A helical minibinder for a bacterial DUF2384 protein

The target is a DUF2384 domain-containing protein from a gammaproteobacterium.

Target sequence: MNNVATKMFFRLAEEWGLNRNQQITLLGAPSERTFYRWRSGHIAHLPHDTLERISVLSGIRDATHVLLPIPERANAWVKRPNETFGGRSALDVMLLGRVEHLYQVRRLLESWIA

The starting design is a 77-residue minibinder: SRRLIRRQRRQIRRLIRRLNRIIRLLNEGGDDEGTAEARRALADIMASDDPNAEKIRRLLALQEEVVDLLNKVKPPQ

Predicted starting complex, target first:
């Protein structure tokens, strides 16, 4: 169960081309030691906040693929400048570090999909 | 088959609804030329005699174009 969540996250991190610091920020700023344990698959328990973050991120990733059927374009969308965010990318907003920033991005995409 | 046709028609209706929504957002963002072009393209697809599979392909391509345009407009004030 927790292994599925971290596999989903690390796959998403590859698709979006995230560096280690970006991944740590999106997961809720675990220590590097804890992050390494999660990446290697040695997971007894994920914090509630981290599971929520992965769920929201997965929803964002899925929404991009609904709106942009070409996978390369879907995966690139989070890094593109976006006037909704004042010229910052959606990834820039998500990297502000709080879970509400992830919901902000997901809400935008959901308003387009419905 | 009849099941395929029903599924395609549902997908077409969903795509049209989504396109109308995101084109409206584009209009609210002030891209008048992009809005007019997108509305014309949508009308042309719907008026065509294309098979459903081709309509779906054209609707998805239009959706991608509108999303690209929407990234470039500010939300309404």
């Amino acid at each position: 169960m927790n292994n599925v969540a971290t596999k989903m996250f690390f796959r998403l991190a590859e698709e979006w081309g995230l560096n280690r610091n970006q991944q740590i920020t999106l997961l809720g700023a675990p220590s590097e030691r804890t992050f390494y344990r999660w990446r290697s698959g040695h997971i007894a328990h994920l914090p509630h906040d981290t599971l929520e973050r992965i769920s929201v991120l997965s929803g964002i990733r899925d929404a991009t693929h609904v709106l942009l059927p070409i996978p390369e374009r879907a995966n690139a969308w989070v890094k593109r400048p976006n006037e909704t965010f004042g010229g910052r990318s959606a990834l820039d907003v998500m990297l502000l570090g709080r879970v509400e920033h992830l919901y902000q991005v997901r809400r935008l995409l959901e308003s387009w999909i419905a | 088959s009849r099941r395929l046709i029903r599924r395609q028609r549902r997908q077409i209706r969903r795509l049209i609804r989504r396109l109308n929504r995101i084109i409206r957002l584009l209009n609210e963002g002030g891209d008048d030329e992009g809005t007019a072009e997108a509305r014309r393209a949508l009308a042309d697809i719907m008026a065509s005699d294309d098979p459903n599979a081709e309509k779906i392909r054209r609707l998805l391509a239009l959706q991608e174009e509108v999303v690209d345009l929407l990234n470039k407009v500010k939300p309404p004030q």

The site combines hydrophobic side chains with exposed backbone and charged groups. It takes in the target's Val66 to Arg73 stretch, Trp77 and the loop that follows, and the end of the last helix around Trp112. The binder meets this surface mainly with helices 1 and 3. Every structure and outcome described here is computed, and none is measured. Each variant adds one mutation to the running best, initially the starting design, and only improvements are carried forward.

1. Glu64Arg reverses the charge of a helix 3 residue that lies against the target's Leu68, Pro69, Ile70 and Arg73, forming a salt bridge with the last. If we introduce it, we see much looser predicted binding. The binder can no longer be placed reliably, probably because attraction to Arg73 turns into repulsion.

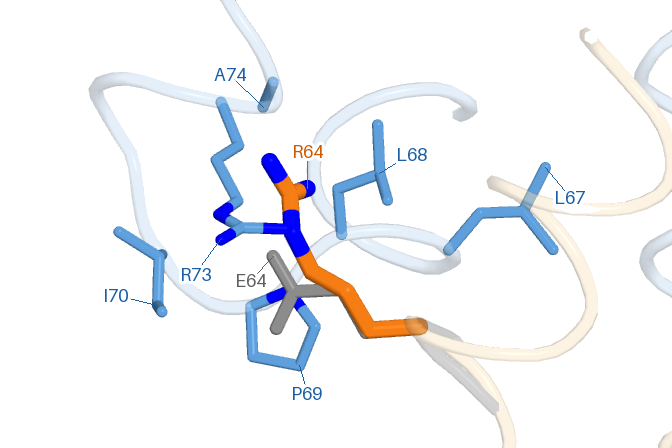
Glu64Arg is overlaid on the earlier pose near target Leu68, Pro69, Ile70 and Arg73, with the old side chain gray, the new one orange and target residues blue. Dashes in these pictures mark polar contacts in a single prediction; the discussion ignores those that don't recur across predictions.

2. Arg21Ala shortens a helix 1 side chain that rests on the target's Ala114 and hydrogen-bonds to its backbone. The predicted effect is a far looser hold. No dependable binding arrangement emerges, which suggests that a methyl group is too short to support this end of the interface.

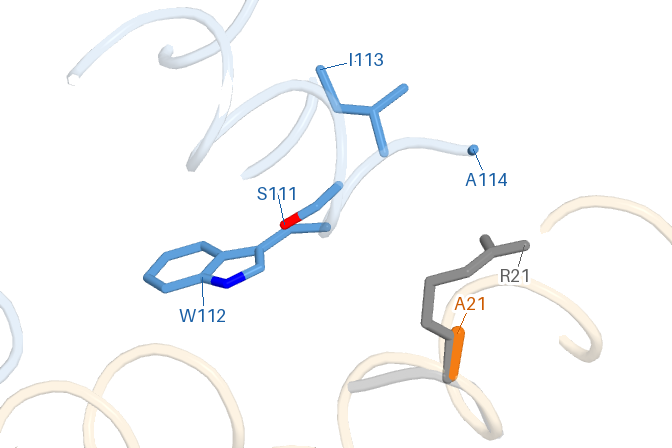
Arg21Ala is overlaid on the earlier pose beside target Ser111 to Ala114.

3. Arg17Trp places a large aromatic ring at a helix 1 position with no lasting target contact. Judged against the running best, the variant's modelled hold is neither appreciably firmer nor looser. Tryptophan also fails to engage the target, the likely reason it matters so little. The binder's Glu64 stops packing against target Arg73, at no evident cost.

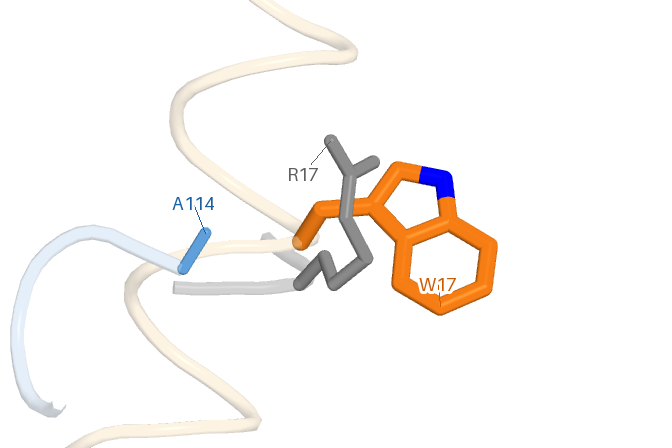
Arg17Trp is shown with target Ala114.

4. Val73Phe enlarges a residue in the loop after helix 3 that only grazes the target's Glu83 and Thr84. With this mutation, we see looser predicted binding. Phenylalanine stays just as marginal, while the binder's Lys74 comes to rest on Glu83. The ring may be poorly suited to this polar edge, but the contacts do not explain the loss.

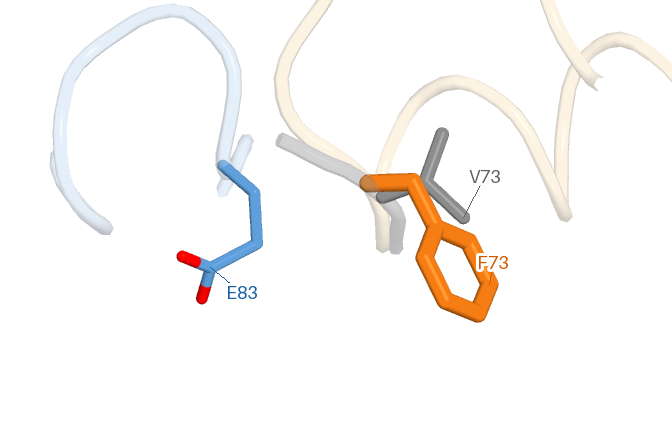
Val73Phe is shown with target Glu83.

5. Arg21Gln puts a shorter, neutral amide in place of the arginine that contacts the target's Ala114 and bonds to its backbone. The computed effect is a tighter hold, and this variant becomes the running best. Glutamine still lies against Ala114 but hydrogen-bonds to the backbone of target Ser111, and the binder's Glu64 gains a bond to the backbone of target Ile70. Its intermediate length may let both helices settle better while preserving the reach that alanine lacks.

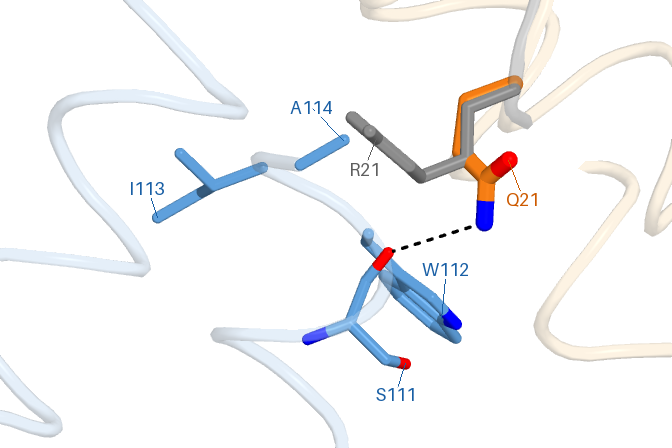
Arg21Gln is shown beside target Ser111 to Ala114.

6. Ile22Met exchanges a branched helix 1 side chain, in contact with the target's Trp112, for a longer, unbranched one. Against the running best, the predicted hold is firmer, so Met22 is carried forward with Gln21. Methionine keeps the Trp112 contact and also reaches target Leu67. Its flexibility probably allows it to cover more of this hydrophobic patch.

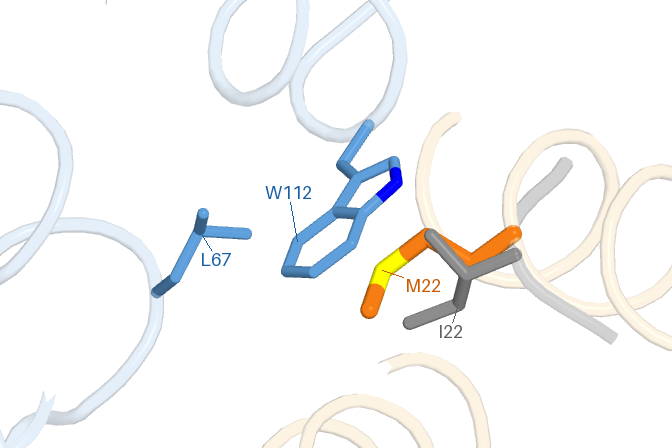
Ile22Met is shown with target Leu67 and Trp112.

7. Leu70Ala trims a helix 3 residue that leans on the target's Trp112. If we make this mutation, predicted binding weakens greatly. The binder has no well-defined position on the target, plausibly because alanine leaves much of the indole ring uncovered.

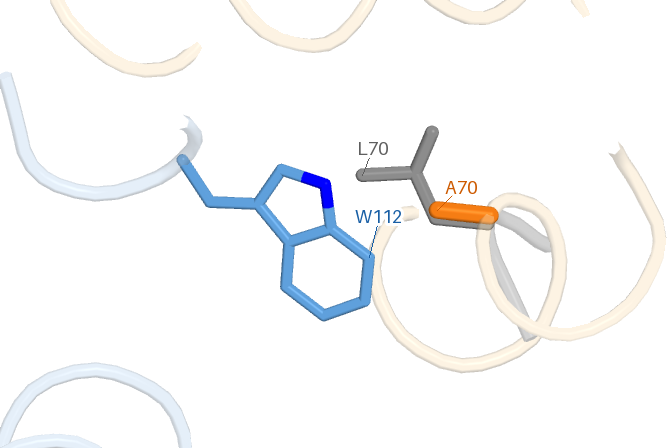
Leu70Ala is shown with target Trp112.

8. Gln63Trp replaces a helix 3 amide that hydrogen-bonds to the backbone of the target's Val66 and Leu67 and sits against Leu67. The expected effect is a much looser hold. No convincing complex is obtained. Tryptophan cannot reproduce the amide's bonding geometry, and its rigid bulk probably fits poorly so near the target's backbone.

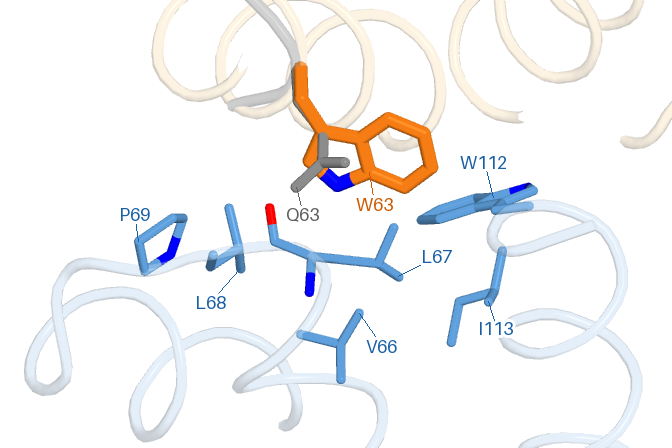
Gln63Trp is overlaid on the earlier pose near target Val66 to Pro69, Trp112 and Ile113.

9. Asn71Glu lengthens and charges a helix 3 residue whose side chain, in the running best, hydrogen-bonds to the target's Trp77 and Asn82, and whose backbone bonds to that of Glu83. By comparison, the variant's modelled hold is far looser. Glutamate keeps the Trp77 and Glu83 bonds, touches Asn82 without bonding to it, and forms a salt bridge with target Arg80, while the binder's Val67 loses contact with target Leu67. The new ion pair may not repay the lost packing and the cost of drawing a carboxylate out of water.

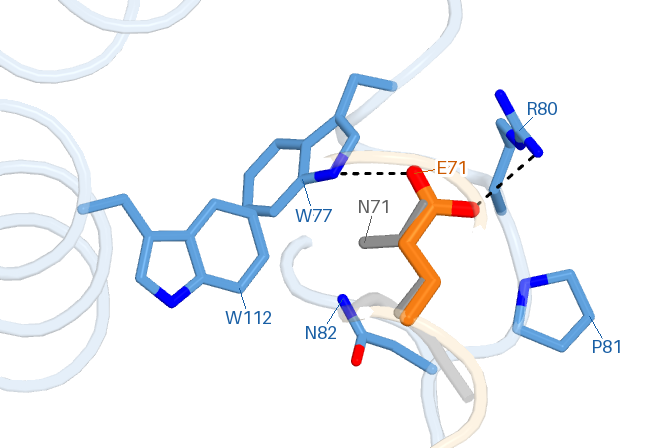
Asn71Glu is shown among target Trp77, Arg80, Pro81, Asn82 and Trp112.

10. Leu70Tyr substitutes an aromatic ring for the leucine that meets the target's Trp112. On introducing it, we see much weaker predicted binding. The binder's placement becomes uncertain. Since alanine also fares badly, this position seems to need a particular size and shape, and tyrosine may be too long and rigid.

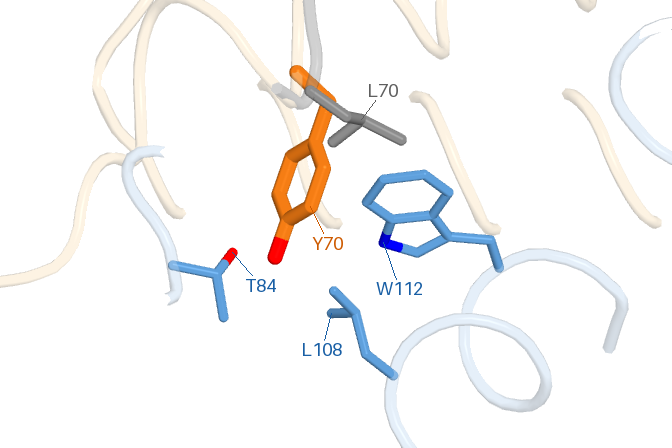
Leu70Tyr is overlaid on the earlier pose near target Thr84, Leu108 and Trp112.

11. Gln63Met puts a nonpolar side chain of similar length in place of the amide bonded to the target's Val66 and Leu67 backbone. The predicted effect is a looser hold. Methionine preserves the packing against Leu67 but loses the hydrogen bonds. The penalty is smaller than with tryptophan, suggesting that both glutamine's slim shape and its polar tip contribute.

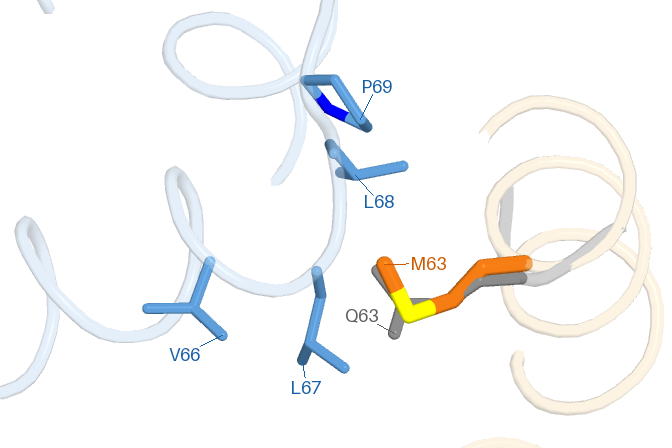
Gln63Met is shown beside target Val66 to Pro69.

12. Asp68Ile removes a helix 3 carboxylate that now forms salt bridges with the target's Arg73 and Arg80. Judged against the running best, the computed hold is looser. Isoleucine makes no persistent target contact, although the binder's Asn71 gains packing against target Asn82. The loss of charge pairing is the likely cause.

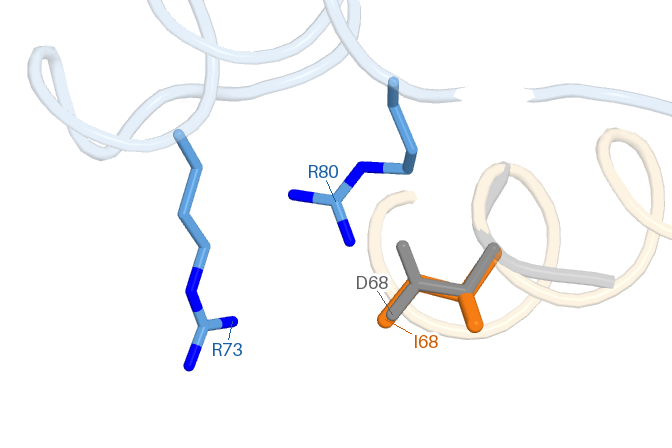
Asp68Ile is shown with target Arg73 and Arg80.

13. Gln11Arg adds a positive charge to helix 1, at a residue that has no regular partner on the target. If we introduce it, predicted binding stays about level. Arginine finds no partner either, and presumably lies too far from the site to matter.

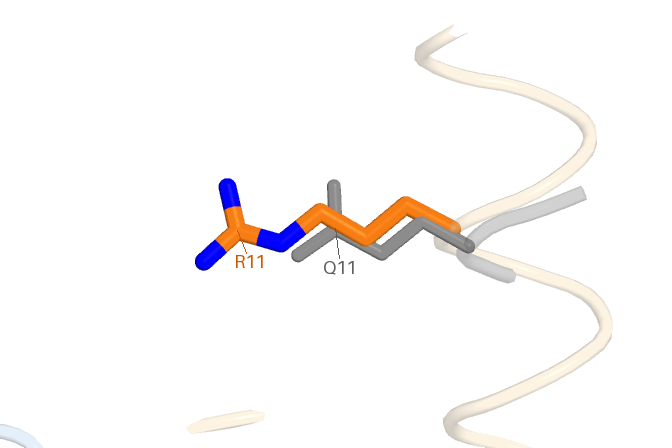
Gln11Arg is shown with no target residue near enough to draw.

14. Lys72Asp reverses the charge of a helix 3 residue that only brushes the target's Glu83. The modelled effect is a hold that is essentially unchanged. Aspartate lightly touches target Arg80 and Glu83, and the binder's Asp68 and Asn71 gain packing against Arg80. These adjustments apparently bring little net benefit, and Lys72 stays.

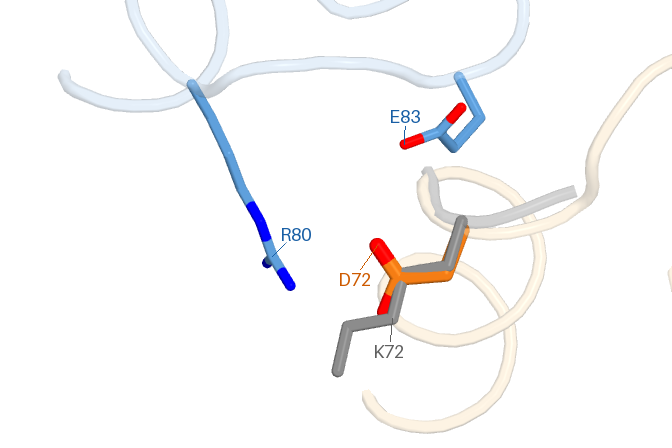
Lys72Asp is shown with target Arg80 and Glu83.

15. Asn71Met trades the amide bonded to the target's Trp77 and Asn82 for a flexible, nonpolar side chain. Relative to the running best, the predicted hold is firmer, and Met71 joins Gln21 and Met22. Methionine nestles against target Trp77, Arg80 and Asn82 and keeps the backbone bond to Glu83, while the binder's Glu64 stops packing against target Arg73. Contact with the indole and neighbouring side chains probably outweighs hydrogen bonds that water could also supply.

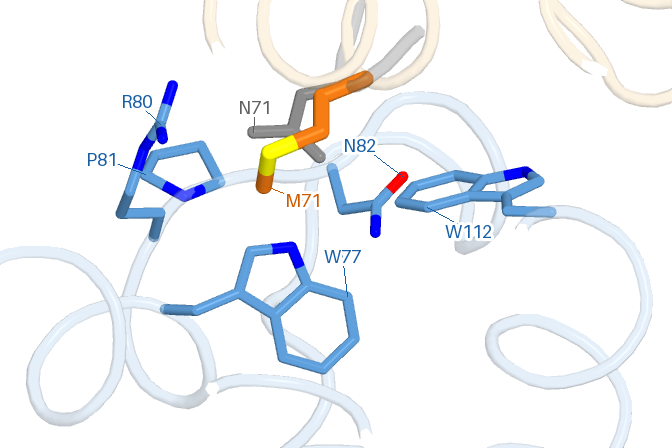
Asn71Met is shown among target Trp77, Arg80, Pro81, Asn82 and Trp112.

16. Met71Phe puts a rigid ring where methionine meets the target's Trp77, Arg80 and Asn82. With it, we see far looser predicted binding. Phenylalanine retains the same partners and the backbone bond to Glu83, but the binder's Glu64 loses both its packing and its hydrogen bond with target Ile70. The ring may shift helix 3 enough to disturb contacts two turns away.

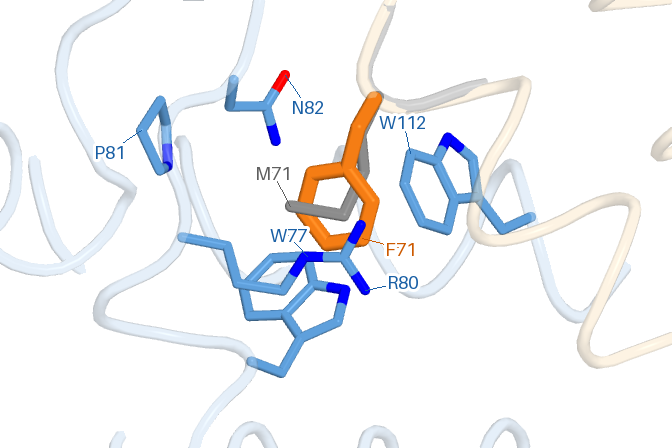
Met71Phe is shown among target Trp77, Arg80, Pro81, Asn82 and Trp112.

17. Arg18Glu reverses the charge of a helix 1 residue lying against the target's Ile113. The predicted effect is a much weaker hold. No reliable bound arrangement is found. Glutamate offers a shorter stem for packing and may be repelled by the carboxylate at the nearby end of the modelled target chain, though this variant cannot separate the two effects.

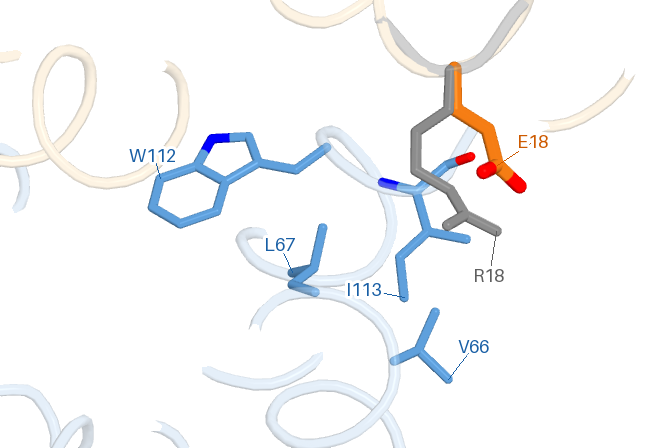
Arg18Glu is overlaid on the earlier pose near target Val66, Leu67, Trp112 and Ile113.

18. Gln21Leu replaces the amide that bonds to the target's Ser111 backbone and touches Ala114. Set against the running best, the computed hold is about the same, and Gln21 stays. Leucine keeps the Ala114 contact without the hydrogen bond. Together with the alanine and arginine results, this suggests that medium size matters more here than polarity.

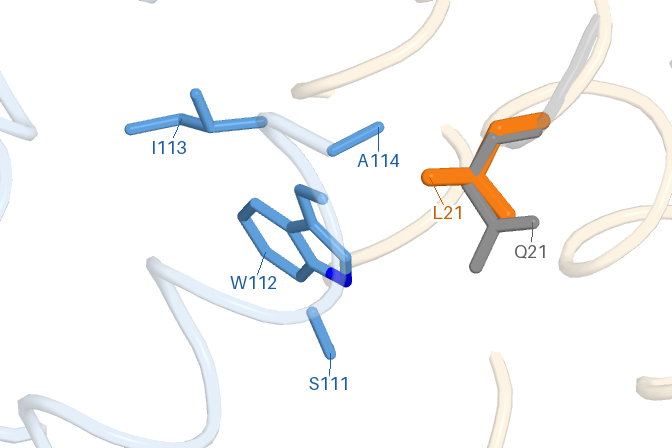
Gln21Leu is shown beside target Ser111 to Ala114.

19. Leu70Glu brings a negative charge to the position that covers the target's Trp112. If we introduce it, predicted binding falls sharply. As with alanine and tyrosine, the binder cannot be positioned with confidence. A strongly hydrated carboxylate is probably a poor partner for the indole surface.

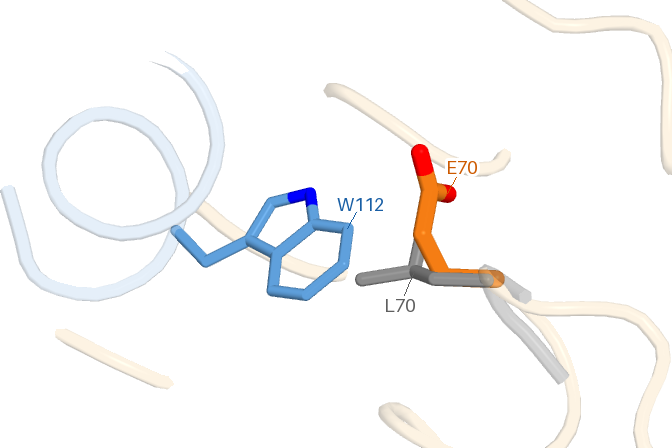
Leu70Glu is shown with target Trp112.

The best design overall is variant 15, which carries Arg21Gln, Ile22Met and Asn71Met. It is predicted to bind far better than the starting design, and its interface is modelled with confidence.

Final sequence: SRRLIRRQRRQIRRLIRRLNQMIRLLNEGGDDEGTAEARRALADIMASDDPNAEKIRRLLALQEEVVDLLMKVKPPQ

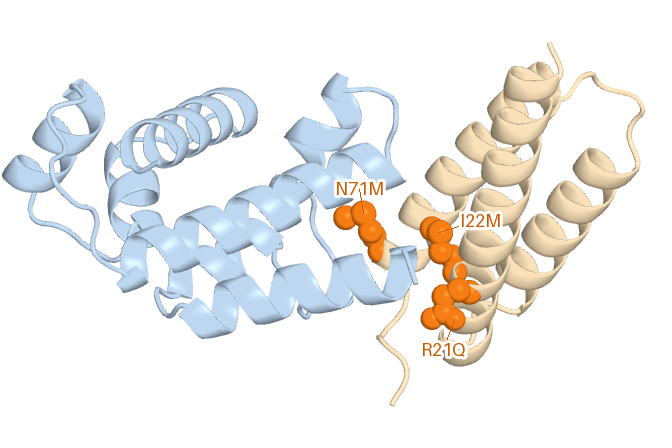
The final complex is shown with the target pale blue, the binder pale orange, and the side chains from Arg21Gln, Ile22Met and Asn71Met as orange spheres.

For this target, the predictions favor a closely fitted hydrophobic centre bordered by polar contacts. The binder's Met22, Leu25, Val67 and Leu70 gather around target Trp112, with Met22 and Val67 also reaching target Leu67. Leucine is strongly preferred at binder position 70, and flexible methionine does best at 22 and at 71, where it meets target Trp77, Arg80 and Asn82. The binder's Leu60 and Pro75 add packing against target Pro69 and Thr84 respectively, although they, like Leu25 and Val67, are untested by mutation.

Around this centre, the predictions favor acidic residues at binder positions 64 and 68 facing the target's arginines, and glutamine at 63 to bond with exposed backbone. Near the target's last helix, they favor arginine over glutamate at binder position 18 and a medium-sized residue, glutamine or leucine, at 21. They argue against bulky rings at binder positions 63, 70, 71 and 73, alanine at 21 or 70, carboxylates at 70 or 71, and giving up the negative charge at 64 or 68. The mutations tried at 11, 17 and 72, which have little or no contact with the target, leave predicted binding about where it is.